Biochemist: A tryptophan sits in a helix near the target's C-terminus, just after a pair of prolines. What are we fitting against it?

Structural biologist: A nanobody, and the target is a ribbon-helix-helix domain-containing protein from Elstera. The structures and binding effects all come from prediction, so treat them as plausible estimates rather than measurements.

Biochemist: The target sequence is: MPTHPDTRPPRRASPLLSDSTLRCQTVRIGTRRTSLRLEPEMWDALETITRLTGRSLPQVMTDIDLYRQQSSLTSAVRVVILKFFRAAALDSAAPPTHWLDSAIRPPRATPPERQRA

The starting nanobody is: QVKLQESGGGLVQPGGSLRLSCASSVPDFRDWNLGWYRQAPGKQRELVAGINPFGVPNYADSVKGRFTISRDDAKNTVFLQMNSLTTEDTAVYYCNAKWIYRDEEYSYWGQGTQVTVSS

Modelled complex:
Amino acid sequence: MPTHPDTRPPRRASPLLSDSTLRCQTVRIGTRRTSLRLEPEMWDALETITRLTGRSLPQVMTDIDLYRQQSSLTSAVRVVILKFFRAAALDSAAPPTHWLDSAIRPPRATPPERQRA
Amino acid sequence: QVKLQESGGGLVQPGGSLRLSCASSVPDFRDWNLGWYRQAPGKQRELVAGINPFGVPNYADSVKGRFTISRDDAKNTVFLQMNSLTTEDTAVYYCNAKWIYRDEEYSYWGQGTQVTVSS
Repeated sequence: MPTHPDTRPPRRASPLLSDSTLRCQTVRIGTRRTSLRLEPEMWDALETITRLTGRSLPQVMTDIDLYRQQSSLTSAVRVVILKFFRAAALDSAAPPTHWLDSAIRPPRATPPERQRA
Repeated sequence: QVKLQESGGGLVQPGGSLRLSCASSVPDFRDWNLGWYRQAPGKQRELVAGINPFGVPNYADSVKGRFTISRDDAKNTVFLQMNSLTTEDTAVYYCNAKWIYRDEEYSYWGQGTQVTVSS
């Protein structure tokens, strides 16, 4: 028998980047490459965004980087994901490219509307 | 070739119900915005109801609470349940599928189905 039946979990150290649930991928932004570390659910969300809008991941990342101002790229990406899916619920009649453009750009910047039926 | 085929139109008395269906051959149907539009004689075509790829509907004010749009992505079909019909609902109803891919809009229409509400 153990000399100390301690049922408390050990104090959890902060995860090292290599030991976390984050997944690292290299993404292209314009002519450069950078590493981006996101949860698998965030990579899945980006895949959905690219599929619904038809925009490539490099195009999406380049636009996020352009408009993020002083936010980190990782923070800006997470916010864009949140805003995109929020727009799908709240502006449901708009096309997915509109949800993405409004998620990337500041609230006062309104992109021109895309071609209609 | 993409095709949309409406069915379920007909003649109905005021207060009655109809269910429209639209079978679609668009590729990757789950990614498309789907909609029902209607056009009465001498009027412009108007949106009645839409449903996005996440199943979130939107409705024209004139039909809210009476009509329900739904989609069955496994069957590539969009539906419009129309309840409490009035003579003002008389129109040709058109199915529409829209998708924007690489900044190109793809939009396809069915041939329409007549709905007539009269005593």

Numbering sequentially along each chain, without an antibody scheme, how do they meet?

Structural biologist: The binder's CDR2 lays Phe54 against the target's Thr48, Leu52, Phe85, Ala88 and that tryptophan, Trp99. In CDR1, Asp31 forms a salt bridge with target Arg51. CDR3 reaches the target's Gly54, Arg55, Pro95 and Thr97.

Biochemist: The first trial is F54Y. What happens?

Structural biologist: The modelled interface deteriorates. Phenylalanine fits a largely nonpolar pocket, and with tyrosine the model cannot place the binder reliably. The added hydroxyl may lack room or a hydrogen-bonding partner.

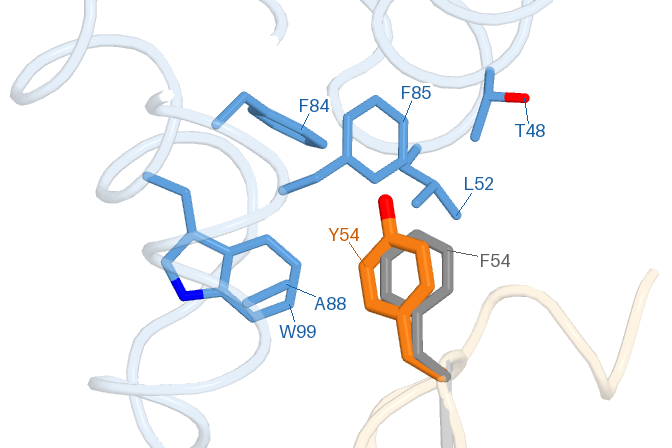
F54Y overlaid on the earlier pose near target Leu52, Phe85 and Trp99, with the old side chain gray, the new one orange and target residues blue. Each close-up shows one of several predicted models, with close polar atoms joined by dashes; the text counts only contacts that most of the models share.

Biochemist: And I100W, in CDR3?

Structural biologist: Predicted binding is much stronger, making this the best design so far. Isoleucine rests on target Pro95 and Thr97, whereas tryptophan lies against both Pro95 and Pro96. Aromatic faces stack well on proline rings, which probably outweighs the lost backbone hydrogen bond between binder Arg102 and target Gly54.

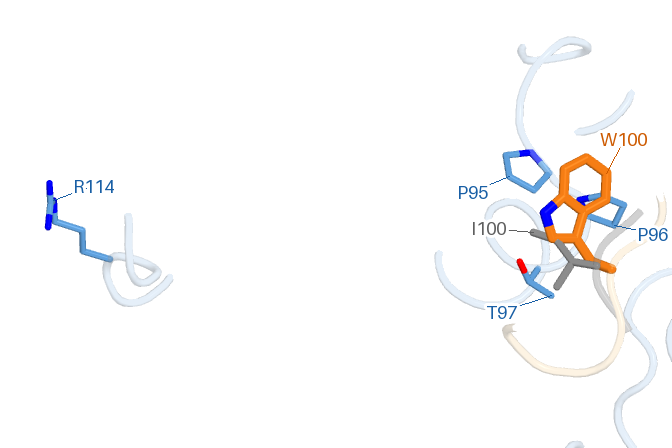
I100W beside target Pro95, Pro96 and Thr97.

Biochemist: With Trp100 kept, what does D31Y do?

Structural biologist: It is expected to hurt. Tyrosine still touches target Arg51 and Leu52 but cannot form aspartate's salt bridge. Binder Arg30 no longer sits close to the like-charged Arg51, yet that relief apparently does not compensate.

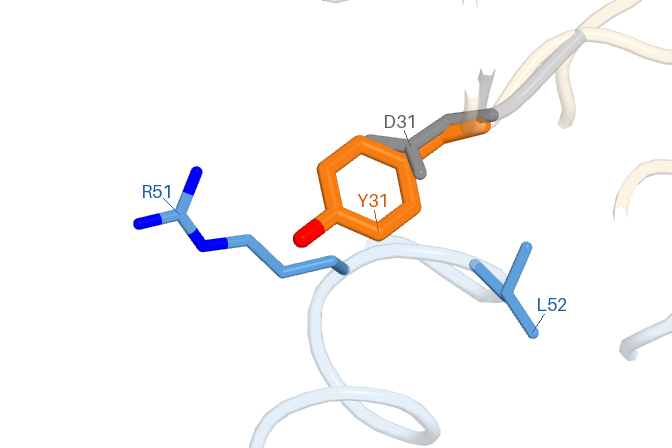
D31Y beside target Arg51 and Leu52.

Biochemist: What about Y101R, in CDR3?

Structural biologist: It ranks about the same, so tyrosine stays. Either side chain leans on target Gly54, suggesting that this contact does not need an aromatic ring.

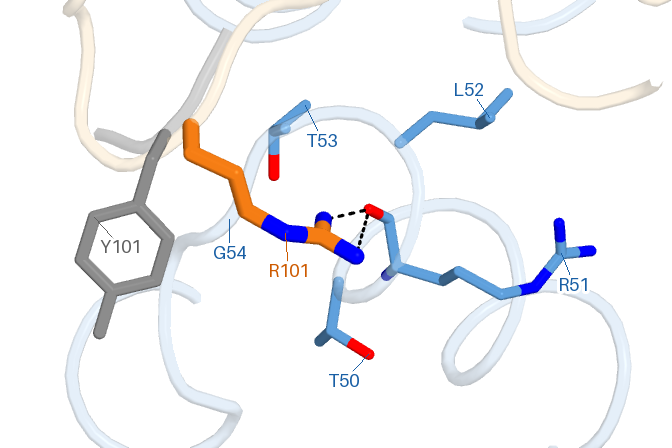
Y101R near target Thr53 and Gly54.

Biochemist: And its neighbour, R102K?

Structural biologist: Predicted binding is essentially unchanged, and arginine stays. Its backbone now bonds to that of target Thr53, while lysine only grazes Thr53 and Gly54. That bond seems to count for little.

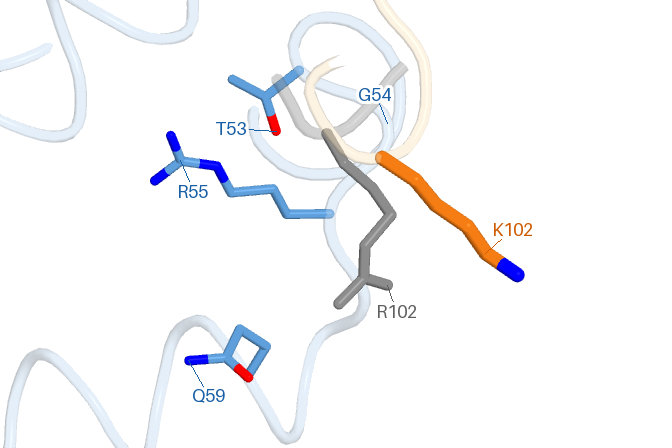
R102K near target Thr53, Gly54 and Arg55.

Biochemist: How do R30D, D31W, V56A and R102W fare together?

Structural biologist: The modelled interface deteriorates sharply, leaving no dependable pose. R30D removes a like charge near target Arg51, but D31W removes the salt bridge. V56A trims a CDR2 side chain resting on target Ala89 and Ser92, and R102W adds bulk near Thr53. Their effects cannot be separated.

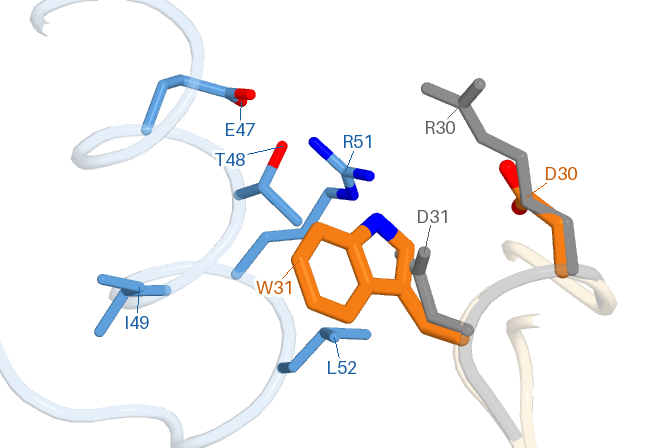
D31W and R30D overlaid on the earlier pose near target Arg51 and Leu52.

Biochemist: What does N33Q do in CDR1?

Structural biologist: It is expected to enhance affinity greatly and joins Trp100 in the best design so far. Asparagine merely brushes target Ser92 and Pro96. Glutamine hydrogen-bonds to the backbone of Ala94, so its extra methylene probably brings the amide within reach of that loop.

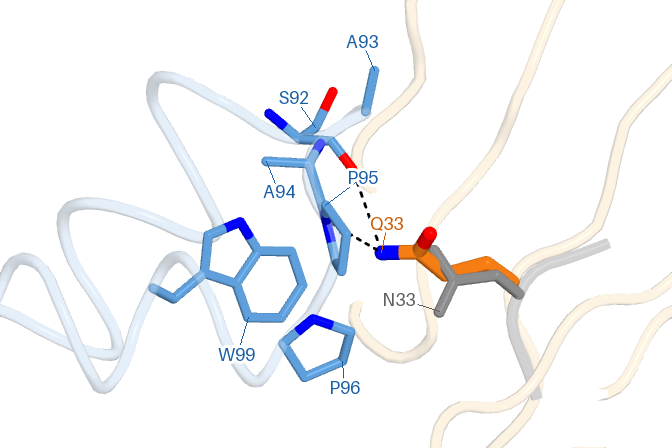
N33Q beside target Ser92, Ala94 and Pro96.

Biochemist: And F54N on that design?

Structural biologist: Predicted binding is far weaker, and the binder's placement becomes uncertain. A small polar amide would leave the pocket by target Leu52, Phe85 and Trp99 underfilled. As with tyrosine, polarity seems unwelcome there.

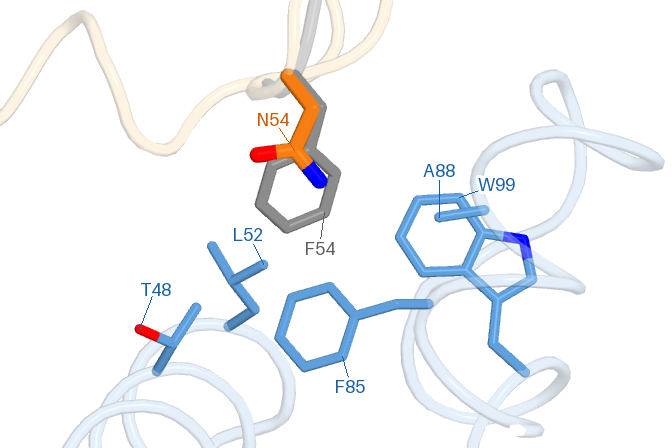
F54N overlaid on the earlier pose near target Leu52, Phe85 and Trp99.

Biochemist: How does Y101R fare with Gln33 present?

Structural biologist: Again it ranks about level and is not kept. Tyrosine's contact with target Gly54 gives way to a glancing touch on Thr53 and Gly54, at no evident cost.

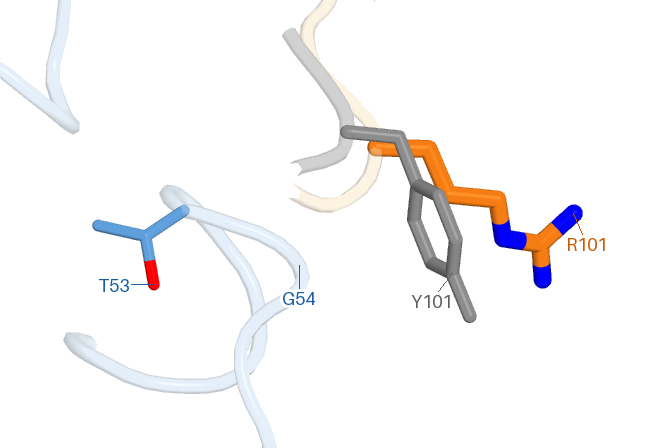
Y101R beside target Thr53 and Gly54.

Biochemist: What about D103G, further along CDR3?

Structural biologist: It is expected neither to help nor to hurt, so aspartate stays. Glycine gives up a salt bridge to target Arg55 and a hydrogen bond to Thr97, but escapes the like charge of target Asp101. Binder Tyr101 also leaves Gly54, and Arg102 moves its backbone bond from Thr53 to Gly54. Gains and losses may cancel.

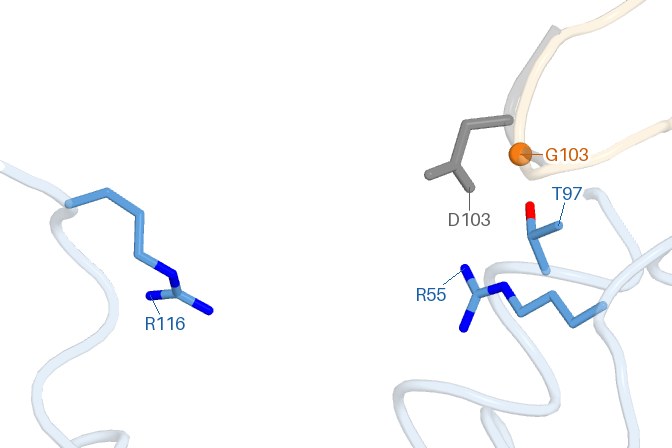
D103G near target Arg55 and Thr97.

Biochemist: And R102K in this background?

Structural biologist: The modelled interface holds steady, and arginine remains. It hydrogen-bonds to the backbone of target Thr53 and Gly54, which lysine scarcely reaches. Once more those bonds appear dispensable.

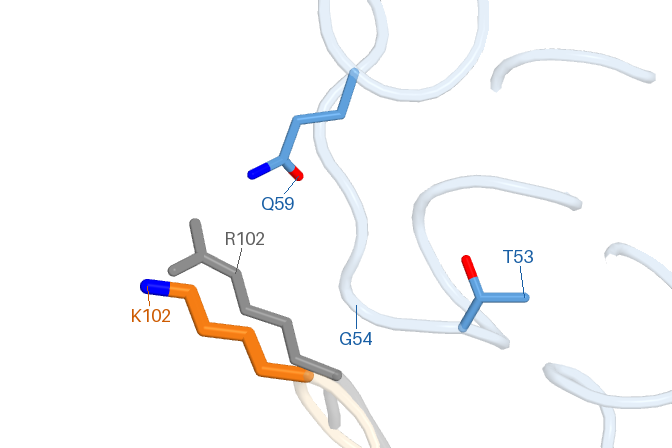
R102K beside target Thr53 and Gly54.

Biochemist: The next trial combines D31A, N52A, W100M and D103M.

Structural biologist: That ranks far lower, with no trustworthy pose. It removes both acids that pair with target arginines and the ring on the prolines. It also removes Asn52 of CDR2, which bonds to the target's Ala88 backbone and touches Trp99. No single loss can be blamed.

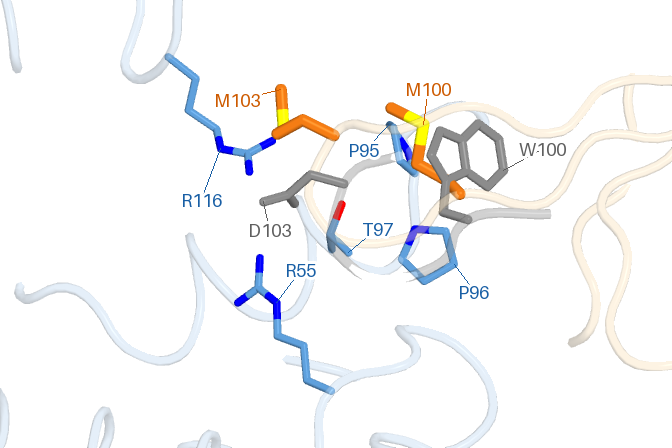
W100M and D103M overlaid on the earlier pose near target Arg55, Pro95, Pro96 and Thr97.

Biochemist: What of D31T, F54L, P57T and R102G?

Structural biologist: Together they are expected to reduce affinity substantially. Leu54 reaches only Phe85 and Ala88 of the target's pocket. Thr31 keeps Leu52 but loses Arg51, Thr57 loses proline's backbone bond to Ser92, and Gly102 keeps only the bond to Thr53. Binder Asp103 also parts from Arg55. New links from binder Asp28 to Arg51 and Asn52 to Ser92 do not rescue it. The emptier pocket is one plausible cause.

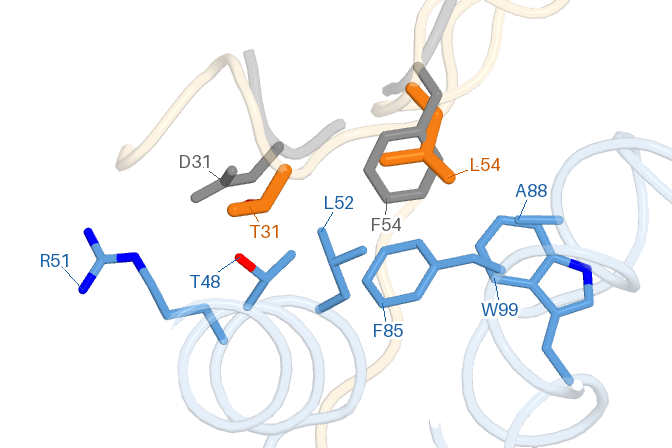
F54L and D31T near target Arg51, Leu52, Phe85 and Ala88.

Biochemist: And W100V alone?

Structural biologist: Predicted binding is weaker. Valine touches target Pro95 and Thr97, as isoleucine does, and misses Pro96. It is probably too small to cover both prolines.

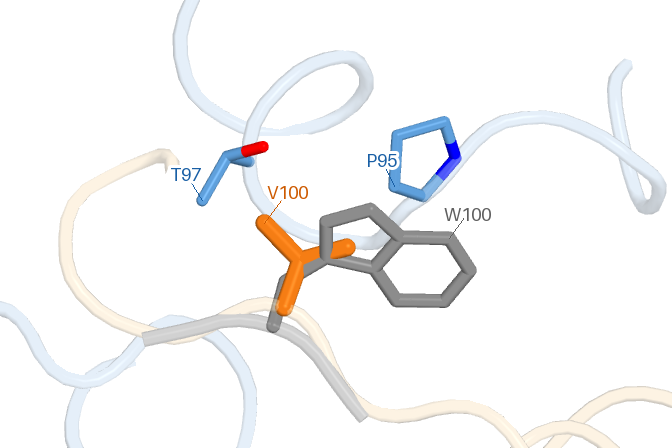
W100V near target Pro95 and Thr97, with the old binder overlaid on the new pose.

Biochemist: How about D31Y, F54K, R102N and D103Q?

Structural biologist: The set is expected to hurt badly, and no convincing pose emerges. Lys54 would put a charge into the nonpolar pocket, both salt bridges lose their acids, and Asn102 replaces the arginine beside target Gly54. D31Y is unfavorable alone, but each substitution's share here is unknown.

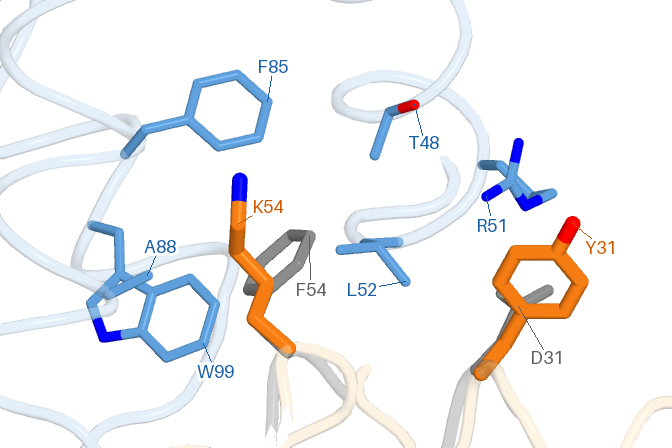
F54K and D31Y overlaid on the earlier pose near target Arg51, Leu52, Phe85 and Trp99.

Biochemist: What does W100M do by itself?

Structural biologist: The modelled interface deteriorates. Methionine trades target Pro96 for Thr97 while keeping Pro95, and binder Arg102 loses its backbone bond to Thr53. A long, flexible nonpolar chain seems a poor stand-in for a flat ring.

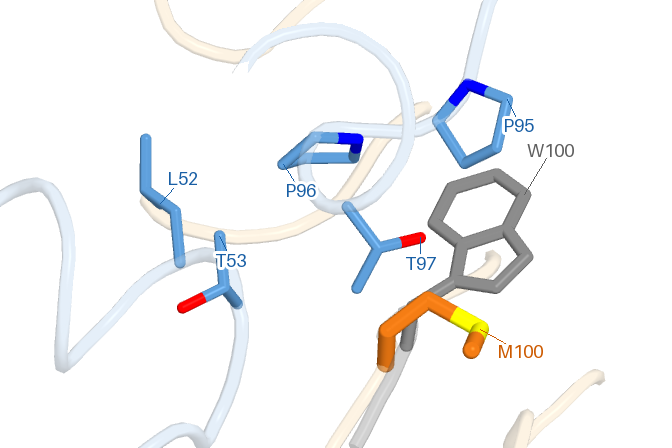
W100M near target Pro95, Pro96 and Thr97.

Biochemist: And W100G?

Structural biologist: It also ranks lower. Without a side chain, the position leaves the prolines and only skims target Leu52, Thr53, Gly54 and Thr97. The bond from binder Arg102 to Thr53 disappears again.

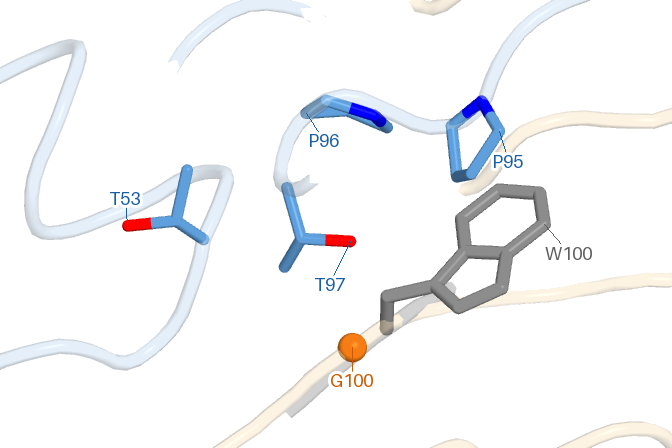
W100G near target Thr53, Pro95, Pro96 and Thr97.

Biochemist: What comes of D31E, Q33D, N52D and Y101W?

Structural biologist: Predicted binding is much weaker, and the pose is unresolved. Gln33 and Asn52 bond to the target backbone at Ala94 and Ala88, and aspartates cannot donate hydrogen bonds as those amides can. That is a possible cause, although the longer acid by Arg51 and the larger ring by Gly54 may contribute.

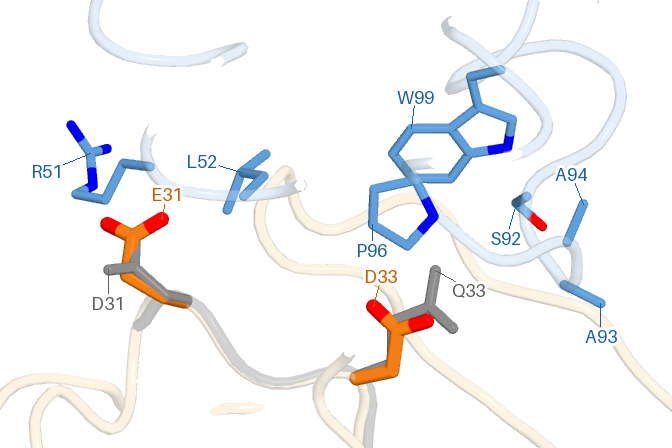
D31E and Q33D overlaid on the earlier pose near target Arg51, Leu52 and Ala94.

Biochemist: And K98R, Y101R, R102K and D103G, all in CDR3?

Structural biologist: The modelled interface improves, and all four are kept. Lys102 and Gly103 both make backbone bonds to target Gly54, replacing the old links to Thr53, Arg55 and Thr97 and ending the repulsion from Asp101. Trp100 gains contact with Thr53. Arg101 only grazes Gly54, and Arg98 brushes Ala93 where lysine has no lasting contact. Three of these substitutions are neutral alone and K98R is never isolated, so the credit goes to the set, which perhaps reseats the loop.

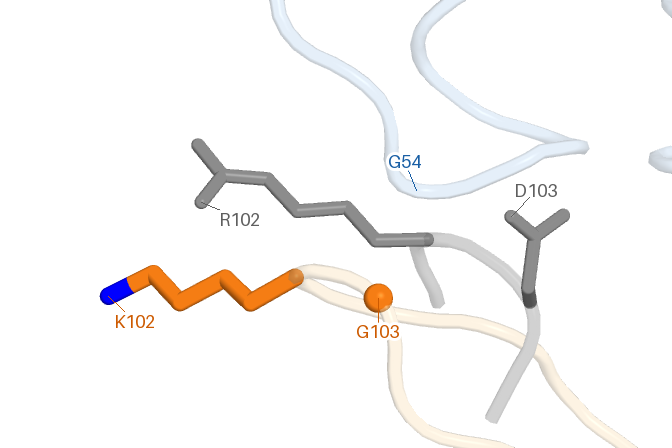
R102K and D103G beside target Gly54, with the old binder overlaid on the new pose.

Biochemist: Which design is best overall?

Structural biologist: That last one, carrying N33Q, K98R, I100W, Y101R, R102K and D103G. It ranks far above the start, with a confidently modelled interface.

Its sequence is: QVKLQESGGGLVQPGGSLRLSCASSVPDFRDWQLGWYRQAPGKQRELVAGINPFGVPNYADSVKGRFTISRDDAKNTVFLQMNSLTTEDTAVYYCNARWWRKGEEYSYWGQGTQVTVSS

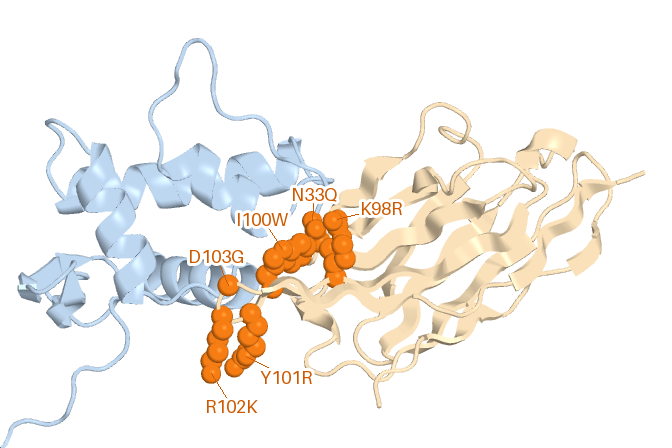
The final complex, with the target pale blue, the binder pale orange and side chains that differ from the start as orange spheres.

Biochemist: So what does this target want from a binder?

Structural biologist: The predictions favor two aromatic anchors: binder Phe54 in the pocket formed by target Thr48, Leu52, Phe85, Ala88 and Trp99, and binder Trp100 across target Pro95 and Pro96. They also favor an acid at binder position 31 facing target Arg51, and a glutamine at 33 to reach the backbone of target Ser92 and Ala94. Binder Asn52 and residues 56 to 58 add contacts along the target's Ala88 to Ala93, though none is varied alone. Binder positions 101 to 103 seem more tolerant, ending up bound to target Gly54 through their backbone. The predictions argue against polar groups at binder position 54, smaller nonaromatic residues at 100, and trading the charge at 31 for bulk.